# Loop substitutions in a nanobody designed against an FeS cluster biogenesis domain-containing protein

The target is an FeS cluster biogenesis domain-containing protein.

Target sequence: MELHISSLAKERLKKSLGDQPGYFKLFYDTEGCGCNGIIVILIVDQPEQFDVEIDSNLFPFLVDPKQQHNLDESMKLDAEENYPAYKLSSDSNSFGSNIRVRDIRGSKTTTDESSSCLLS

Starting nanobody, numbered sequentially along the chain: EVQLVESGGGLVQPGGSLRLSCAASGFTGKLGPMSWVRQAPGKGLEWVATIGGSIPDADYVDSVKGRFTISRDNAKKSLYLQMNSLRAEDTAVYYCAKAAYPGLPPDYRGQGTLVTVSS

In silico complex, binder last:
Amino acid sequence: MELHISSLAKERLKKSLGDQPGYFKLFYDTEGCGCNGIIVILIVDQPEQFDVEIDSNLFPFLVDPKQQHNLDESMKLDAEENYPAYKLSSDSNSFGSNIRVRDIRGSKTTTDESSSCLLS
Amino acid sequence: EVQLVESGGGLVQPGGSLRLSCAASGFTGKLGPMSWVRQAPGKGLEWVATIGGSIPDADYVDSVKGRFTISRDNAKKSLYLQMNSLRAEDTAVYYCAKAAYPGLPPDYRGQGTLVTVSS
Repeated sequence: MELHISSLAKERLKKSLGDQPGYFKLFYDTEGCGCNGIIVILIVDQPEQFDVEIDSNLFPFLVDPKQQHNLDESMKLDAEENYPAYKLSSDSNSFGSNIRVRDIRGSKTTTDESSSCLLS
Repeated sequence: EVQLVESGGGLVQPGGSLRLSCAASGFTGKLGPMSWVRQAPGKGLEWVATIGGSIPDADYVDSVKGRFTISRDNAKKSLYLQMNSLRAEDTAVYYCAKAAYPGLPPDYRGQGTLVTVSS
């Protein structure tokens, strides 16, 4: 399983990571309000016990193997030029557009986003 | 288990060149992205360069762009760093690493090879 990260996406991901340690993770969130099923890019402090690495041309991405079935063996991650969003696709599928980065390093984010079950 | 062995370090005058090599063994699949990191005396680890696995794009820290070239030979399971126009501030122990991300401590690295740039 591999992920081709575009040049613009590389630059944007570097900025989101900043100077602090962290790992990128693809997360298919089906547990929110109404189980609307969206992909987000998480930045986490460390891998979960069962996380699998996706090979890439720069940043390895983590994924829960239970969610791996929703993805393809070869994918690309593109950044939108005019706003802070990403698109994940393969030759045969689109896995999402308007994908956002959510930095959860340092603590569980339970107040700004989860008190109303709303992802923004 | 993965083993990484660096070589090619030494003493060189400012403006000189060195070519570092890294031999990788003991892995059972694609090696993936590989990096060179360095540690100057009394400093923490600094990321130098990364070359991608499946798409071997190269990325460099700004201070070495135009002077250093990272490359790999997947058939030989080897990683290289060509260092030109060396400066005193390049003096460090250089490590070949299988890193999850540039700028983070690597999951695996070798013993390192010392590069000393001094007149």

All structures and binding outcomes described here are computed predictions, not measurements.

## CDR1 and accompanying loop positions

Trial 1 makes the binder substitution P33Y in CDR1. The starting design, which is the initial reference, has no reliable placement on the target, so P33 has no assignable contacts. The computed result is weaker binding. The variant cannot be placed either, leaving the loss unexplained.

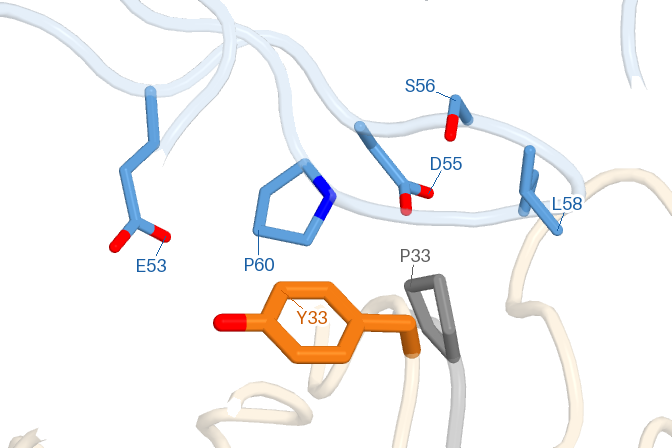
P33Y, with the old side chain in gray, the new one in orange, and target E53, D55, S56, L58 and P60 in blue. Here and below, any dashes link polar atoms that lie close in one sampled model; the text goes by what most predictions agree on, which may be fewer bonds.

Trial 2 applies P33V/D57E/P102R/L104I to the starting design. Together these substitutions greatly raise predicted affinity, and the variant becomes the reference. V33 now makes a backbone hydrogen bond to target E53 and lies against target S56, L58 and P60. In CDR2, E57 forms a salt bridge with target K10 and hydrogen bonds with target N57. In CDR3, R102 only grazes target L17, while I104 settles among target L17, Y23, F24 and P60. Charge pairing and hydrophobic burial plausibly define the binding mode, but this trial cannot apportion the credit.

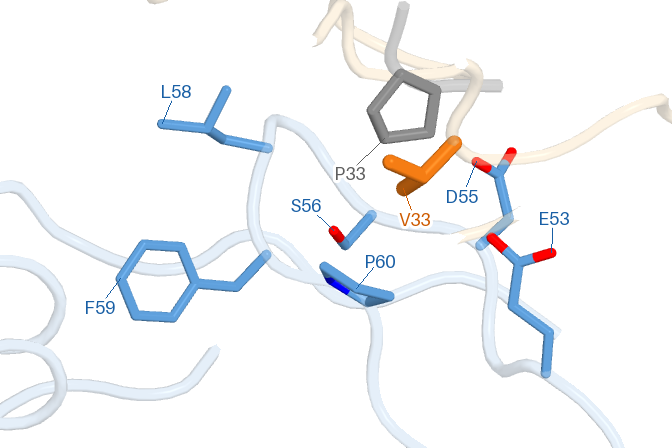
P33V beside target E53, S56, L58 and P60.

## CDR2 near target L58

Trial 3 introduces A58P, replacing an alanine in marginal contact with target L58. With A58P in place, predicted binding is weaker than for the reference. The proline is equally peripheral, and binder I55 gains packing against target H4 and N57, so the contacts do not explain the decline.

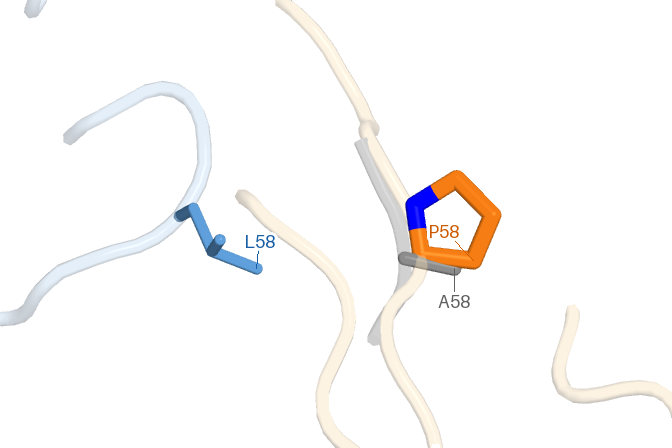
A58P next to target L58.

Trial 4 tests G52V at a glycine that skims target S56, N57 and L58. The substitution severely compromises modelled affinity. No dependable binding mode remains, possibly because the site lacks room for a branched side chain or needs a backbone shape that favors glycine.

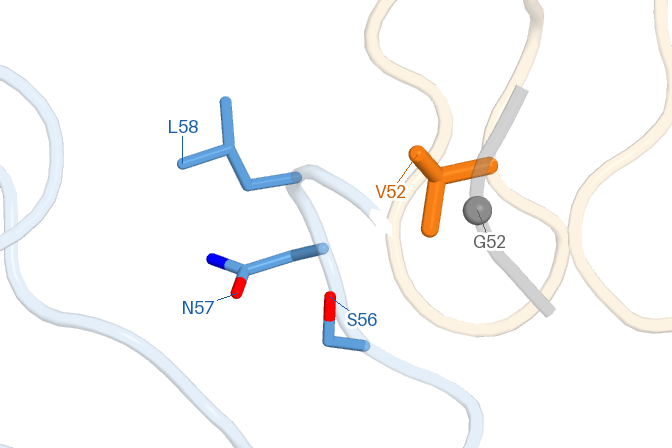
G52V with target S56, N57 and L58.

## CDR3 around target Y23

Trial 5 makes P105Y, where the proline rests against target P21 and Y23 and has a backbone hydrogen bond to the latter. Computationally, the variant binds far less favorably than the reference. The tyrosine keeps only the packing on target Y23, and the salt bridge from binder K30 to target E2 disappears. A larger residue without proline's backbone restraint may shift the whole binder.

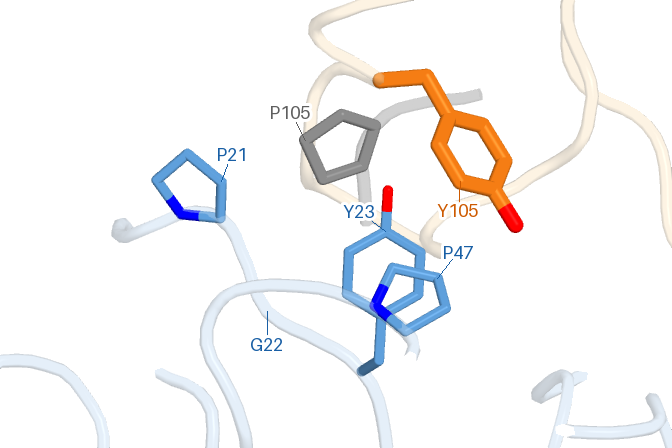
P105Y near target P21, G22, Y23 and P47.

Trial 6 is the reversion I104L, at the isoleucine contacting target L17, Y23, F24 and P60. Computed binding is essentially unaltered, and the reference keeps isoleucine. Leucine makes no persistent contact, but binder K30 gains a salt bridge with target D55 and binder A100 meets target P21. These gains may offset the lost packing.

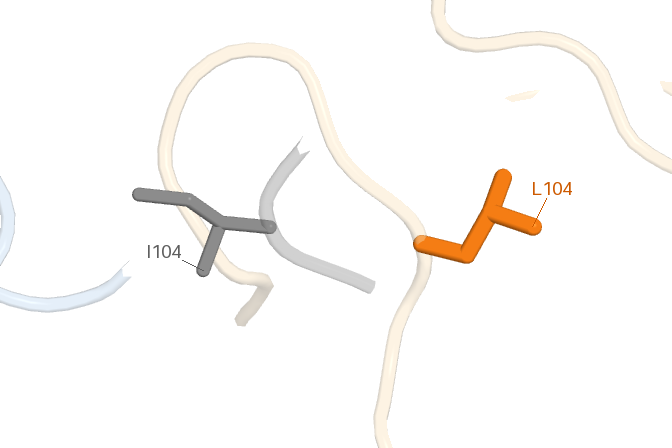
I104L, with the old binder superposed on the new pose and no target residue near enough to draw.

Trial 7 introduces G103N, where the glycine shares a main-chain hydrogen bond with target G22. This raises predicted affinity, and the variant becomes the reference. Asparagine preserves that bond, adds hydrogen bonds to the backbone of target G18 and D19, and lies against target L17, D19 and Q20. Binder R102 also gains contact with target K14, and binder I104 with target F59. The amide probably anchors CDR3 by satisfying exposed backbone groups in the target loop.

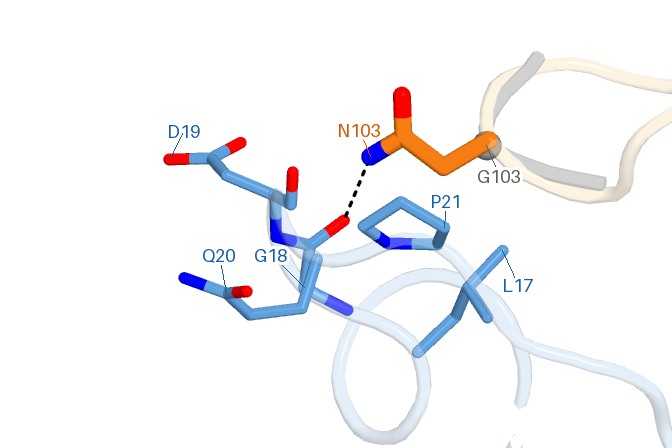
G103N alongside target L17, G18, D19, Q20 and P21.

## Polar sites and their neighbors in CDR2 and CDR3

Trial 8 combines S54H/K98H/N103Y/I104Y. In the reference, S54 hydrogen bonds to target E2, K98 forms a salt bridge with target E53, N103 bonds to the target loop backbone, and I104 occupies the hydrophobic patch. With these substitutions in place, modelled binding is much weaker. H54 broadens its contacts, but H98 has only a hydrogen bond to target E53, Y103 only packing against target D19, and Y104 only target Y23 and P60. Neighboring binder Y101 and R102 also lose packing. The tyrosines may fit poorly, although no single substitution is isolated.

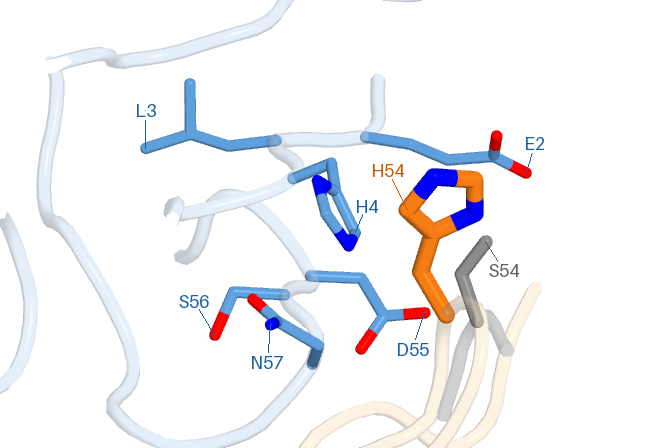
S54H among target E2, H4, D55, S56 and N57.

Trial 9 tests E57R at the glutamate paired with target K10 and hydrogen bonded to target N57. The substitution sharply reduces expected affinity. The binder can no longer be placed reliably, consistent with a charge attraction turning into repulsion.

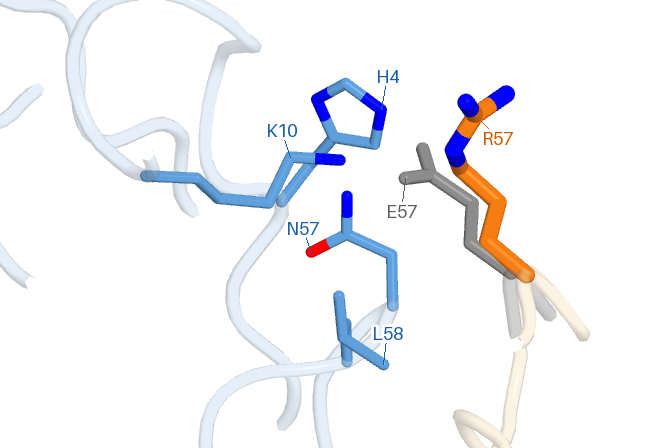
E57R, with the variant superposed on the earlier pose, near target H4, K10, N57 and L58.

Trial 10 is the reversion R102P, replacing an arginine that leans on target K14 despite their like charges. Computationally, the variant compares very unfavorably with the reference. Like the starting design, which also has P102, it lacks a well-defined binding mode. Because the arginine forms no salt bridge to the target, the likelier cause is proline's constraint on the CDR3 backbone.

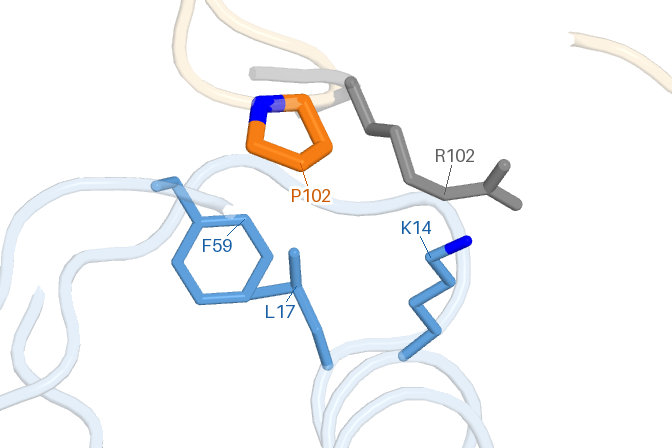
R102P with target K14, L17 and F59.

Trial 11 combines K98R/A99R/N103H/P105W. Beforehand, K98 pairs with target E53, A99 brushes target E53 and P60, N103 bonds to the target loop, and P105 rests on target Y23. The computed result is far weaker binding. Both arginines form salt bridges with target E53, but H103 lacks the hydrogen bonds to target G18 and D19. W105 trades packing on target Y23 for a backbone hydrogen bond, and binder I104 loses target F59. The added charge pairing apparently cannot offset these changes, whose individual costs are unresolved.

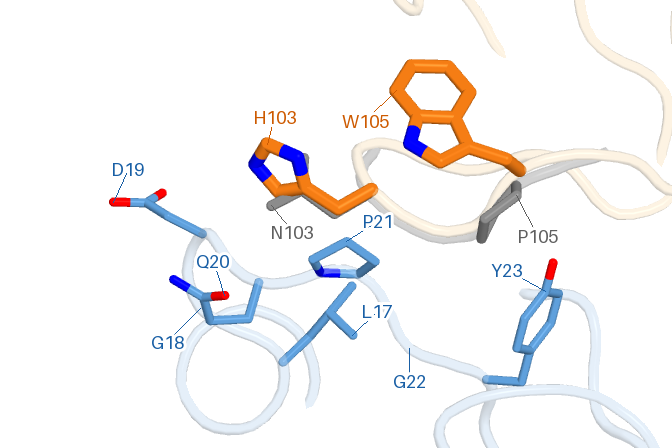
N103H/P105W beside the target segment from L17 to Y23.

Trial 12 makes N103V alone, removing the amide that faces the backbone of target G18 and D19. This greatly lowers predicted affinity. Valine contacts only target Y23, and the binder shifts: its A100 and Y101 gain contacts, while its V33 and T50 leave target L58 and V33 loses its bond to target E53. Glycine, tyrosine, histidine and valine all lack asparagine's bonds to target G18 and D19, suggesting that polar geometry matters more here than bulk.

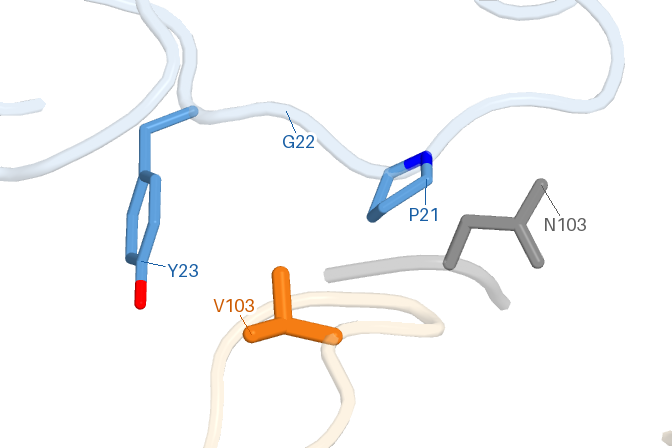
N103V near target P21, G22 and Y23, with the old binder superposed on the new pose.

## The flanks of CDR3 and the edge near target E2

Trial 13 introduces D107L at a CDR3 aspartate with no lasting target contact. With D107L in place, predicted binding is stronger, and the variant becomes the reference. Leucine reaches target Y23, P47 and L62, probably burying a nonpolar surface that suits a carboxylate poorly. Elsewhere, binder K98 and A99 gain packing on target E53, binder V33 exchanges target P60 for S56, and binder D59 loses a salt bridge with target K14.

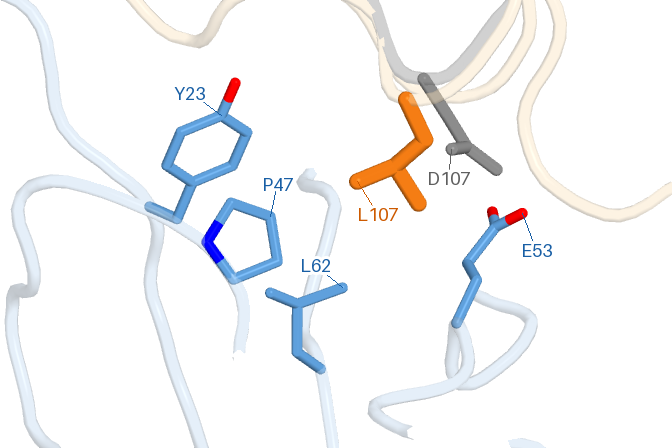
D107L with target Y23, P47, E53 and L62.

Trial 14 tests Y101F, where the tyrosine lies against target K14, L58, F59 and P60. The substitution leaves modelled affinity about the same and is not retained. Phenylalanine has the same partners, and the salt bridge from binder D59 to target K14 returns. The ring appears sufficient without the hydroxyl.

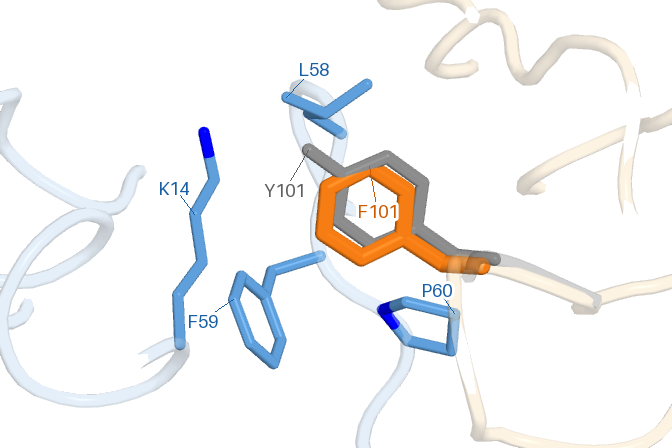
Y101F against target K14, L58, F59 and P60.

Trial 15 makes S54M in CDR2, at a serine that hydrogen bonds to target E2 and has backbone bonds with target D55 and S56. Computationally, the variant binds comparably to the reference, which keeps serine. Methionine retains the bond to target S56 and spreads over target E2, L3, H4, D55 and S56. Broader packing may balance the lost hydrogen bonds.

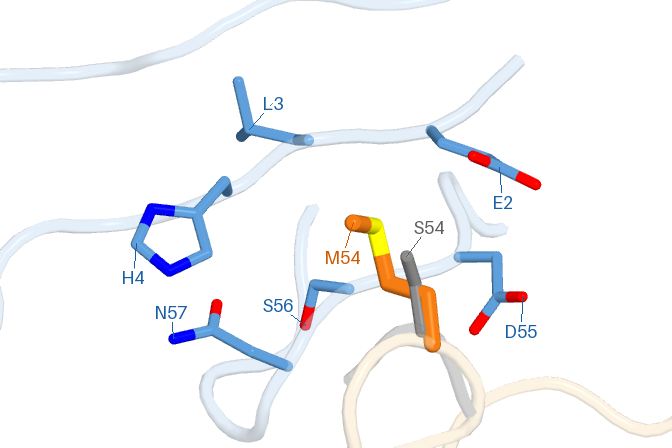
S54M among target E2, L3, H4, D55 and S56.

Trial 16 combines G32A/S54N/I104F/P105K. In the reference, G32 lightly touches target E53 and D55, S54 bonds to target E2, I104 fills the hydrophobic patch, and P105 contacts target Y23. Computed binding is much weaker. A32 packs against target E53 and D55, and K105 against target P21 and Y23, but N54 loses the bonds to target E2 and S56, and F104 has no stable contact. Binder K98 and A99 also lose packing on target E53. Since I104L shed the same contacts without a net penalty, the decline cannot simply be assigned to F104.

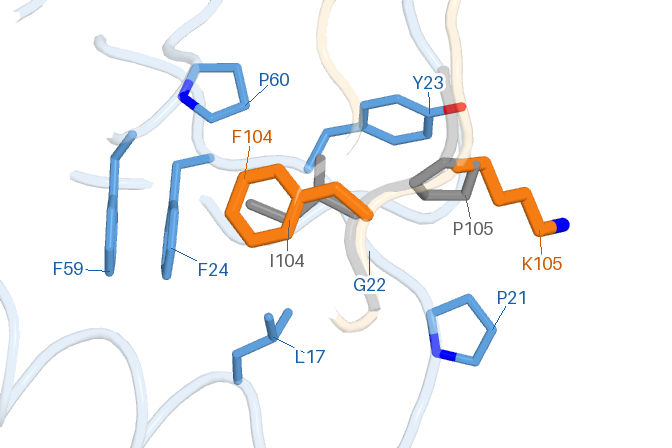
I104F/P105K near target L17, P21, Y23, F24, F59 and P60.

Trial 17 introduces P106Y at a proline that only skirts target Y23. Predicted affinity is essentially unchanged, and the reference keeps proline. Tyrosine makes equally little contact, suggesting that this position lies at the margin of the interface.

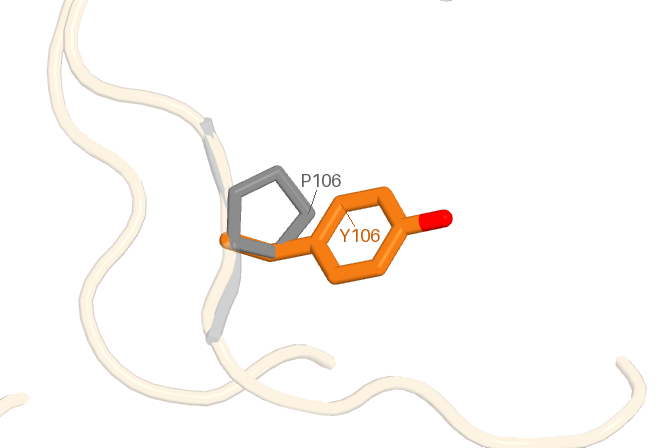
P106Y, with no target residue close enough to be shown.

## The interface as a whole

The best design is the reference established in trial 13, carrying P33V/D57E/P102R/G103N/L104I/D107L. It is predicted to bind far better than the starting design, with a well-defined interface.

Final sequence: EVQLVESGGGLVQPGGSLRLSCAASGFTGKLGVMSWVRQAPGKGLEWVATIGGSIPEADYVDSVKGRFTISRDNAKKSLYLQMNSLRAEDTAVYYCAKAAYRNIPPLYRGQGTLVTVSS

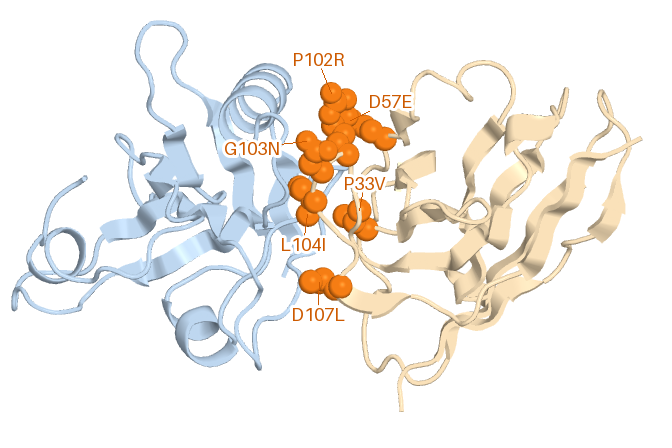
The final complex, with the target in pale blue, the binder in pale orange, and side chains that differ from the start as orange spheres.

The predictions favor a CDR3 that covers the target's hydrophobic surface while hydrogen bonding to the adjacent loop. The clearest individual gains come from asparagine at binder position 103, facing the backbone around target G18, and leucine at 107, against target Y23, P47 and L62. Either tyrosine or phenylalanine serves at 101. Isoleucine at 104 covers target L17, Y23, F24, F59 and P60, although leucine fares similarly in an earlier reference.

Around this core, the models favor complementary charges, most clearly binder E57 opposite target K10. Binder K30 and K98 pair with target E2 and E53, respectively, and binder V33 fits beside target S56 and L58, though their separate contributions are untested. Binder position 54 accepts serine or methionine, and 106 accepts proline or tyrosine.

In the binder, the predictions disfavor arginine at 57, valine in place of G52 or N103, proline at 58 or 102, and tyrosine in place of P33 or P105. Aromatic residues at 103 and 104 also warrant caution, although that evidence comes only from combined substitutions.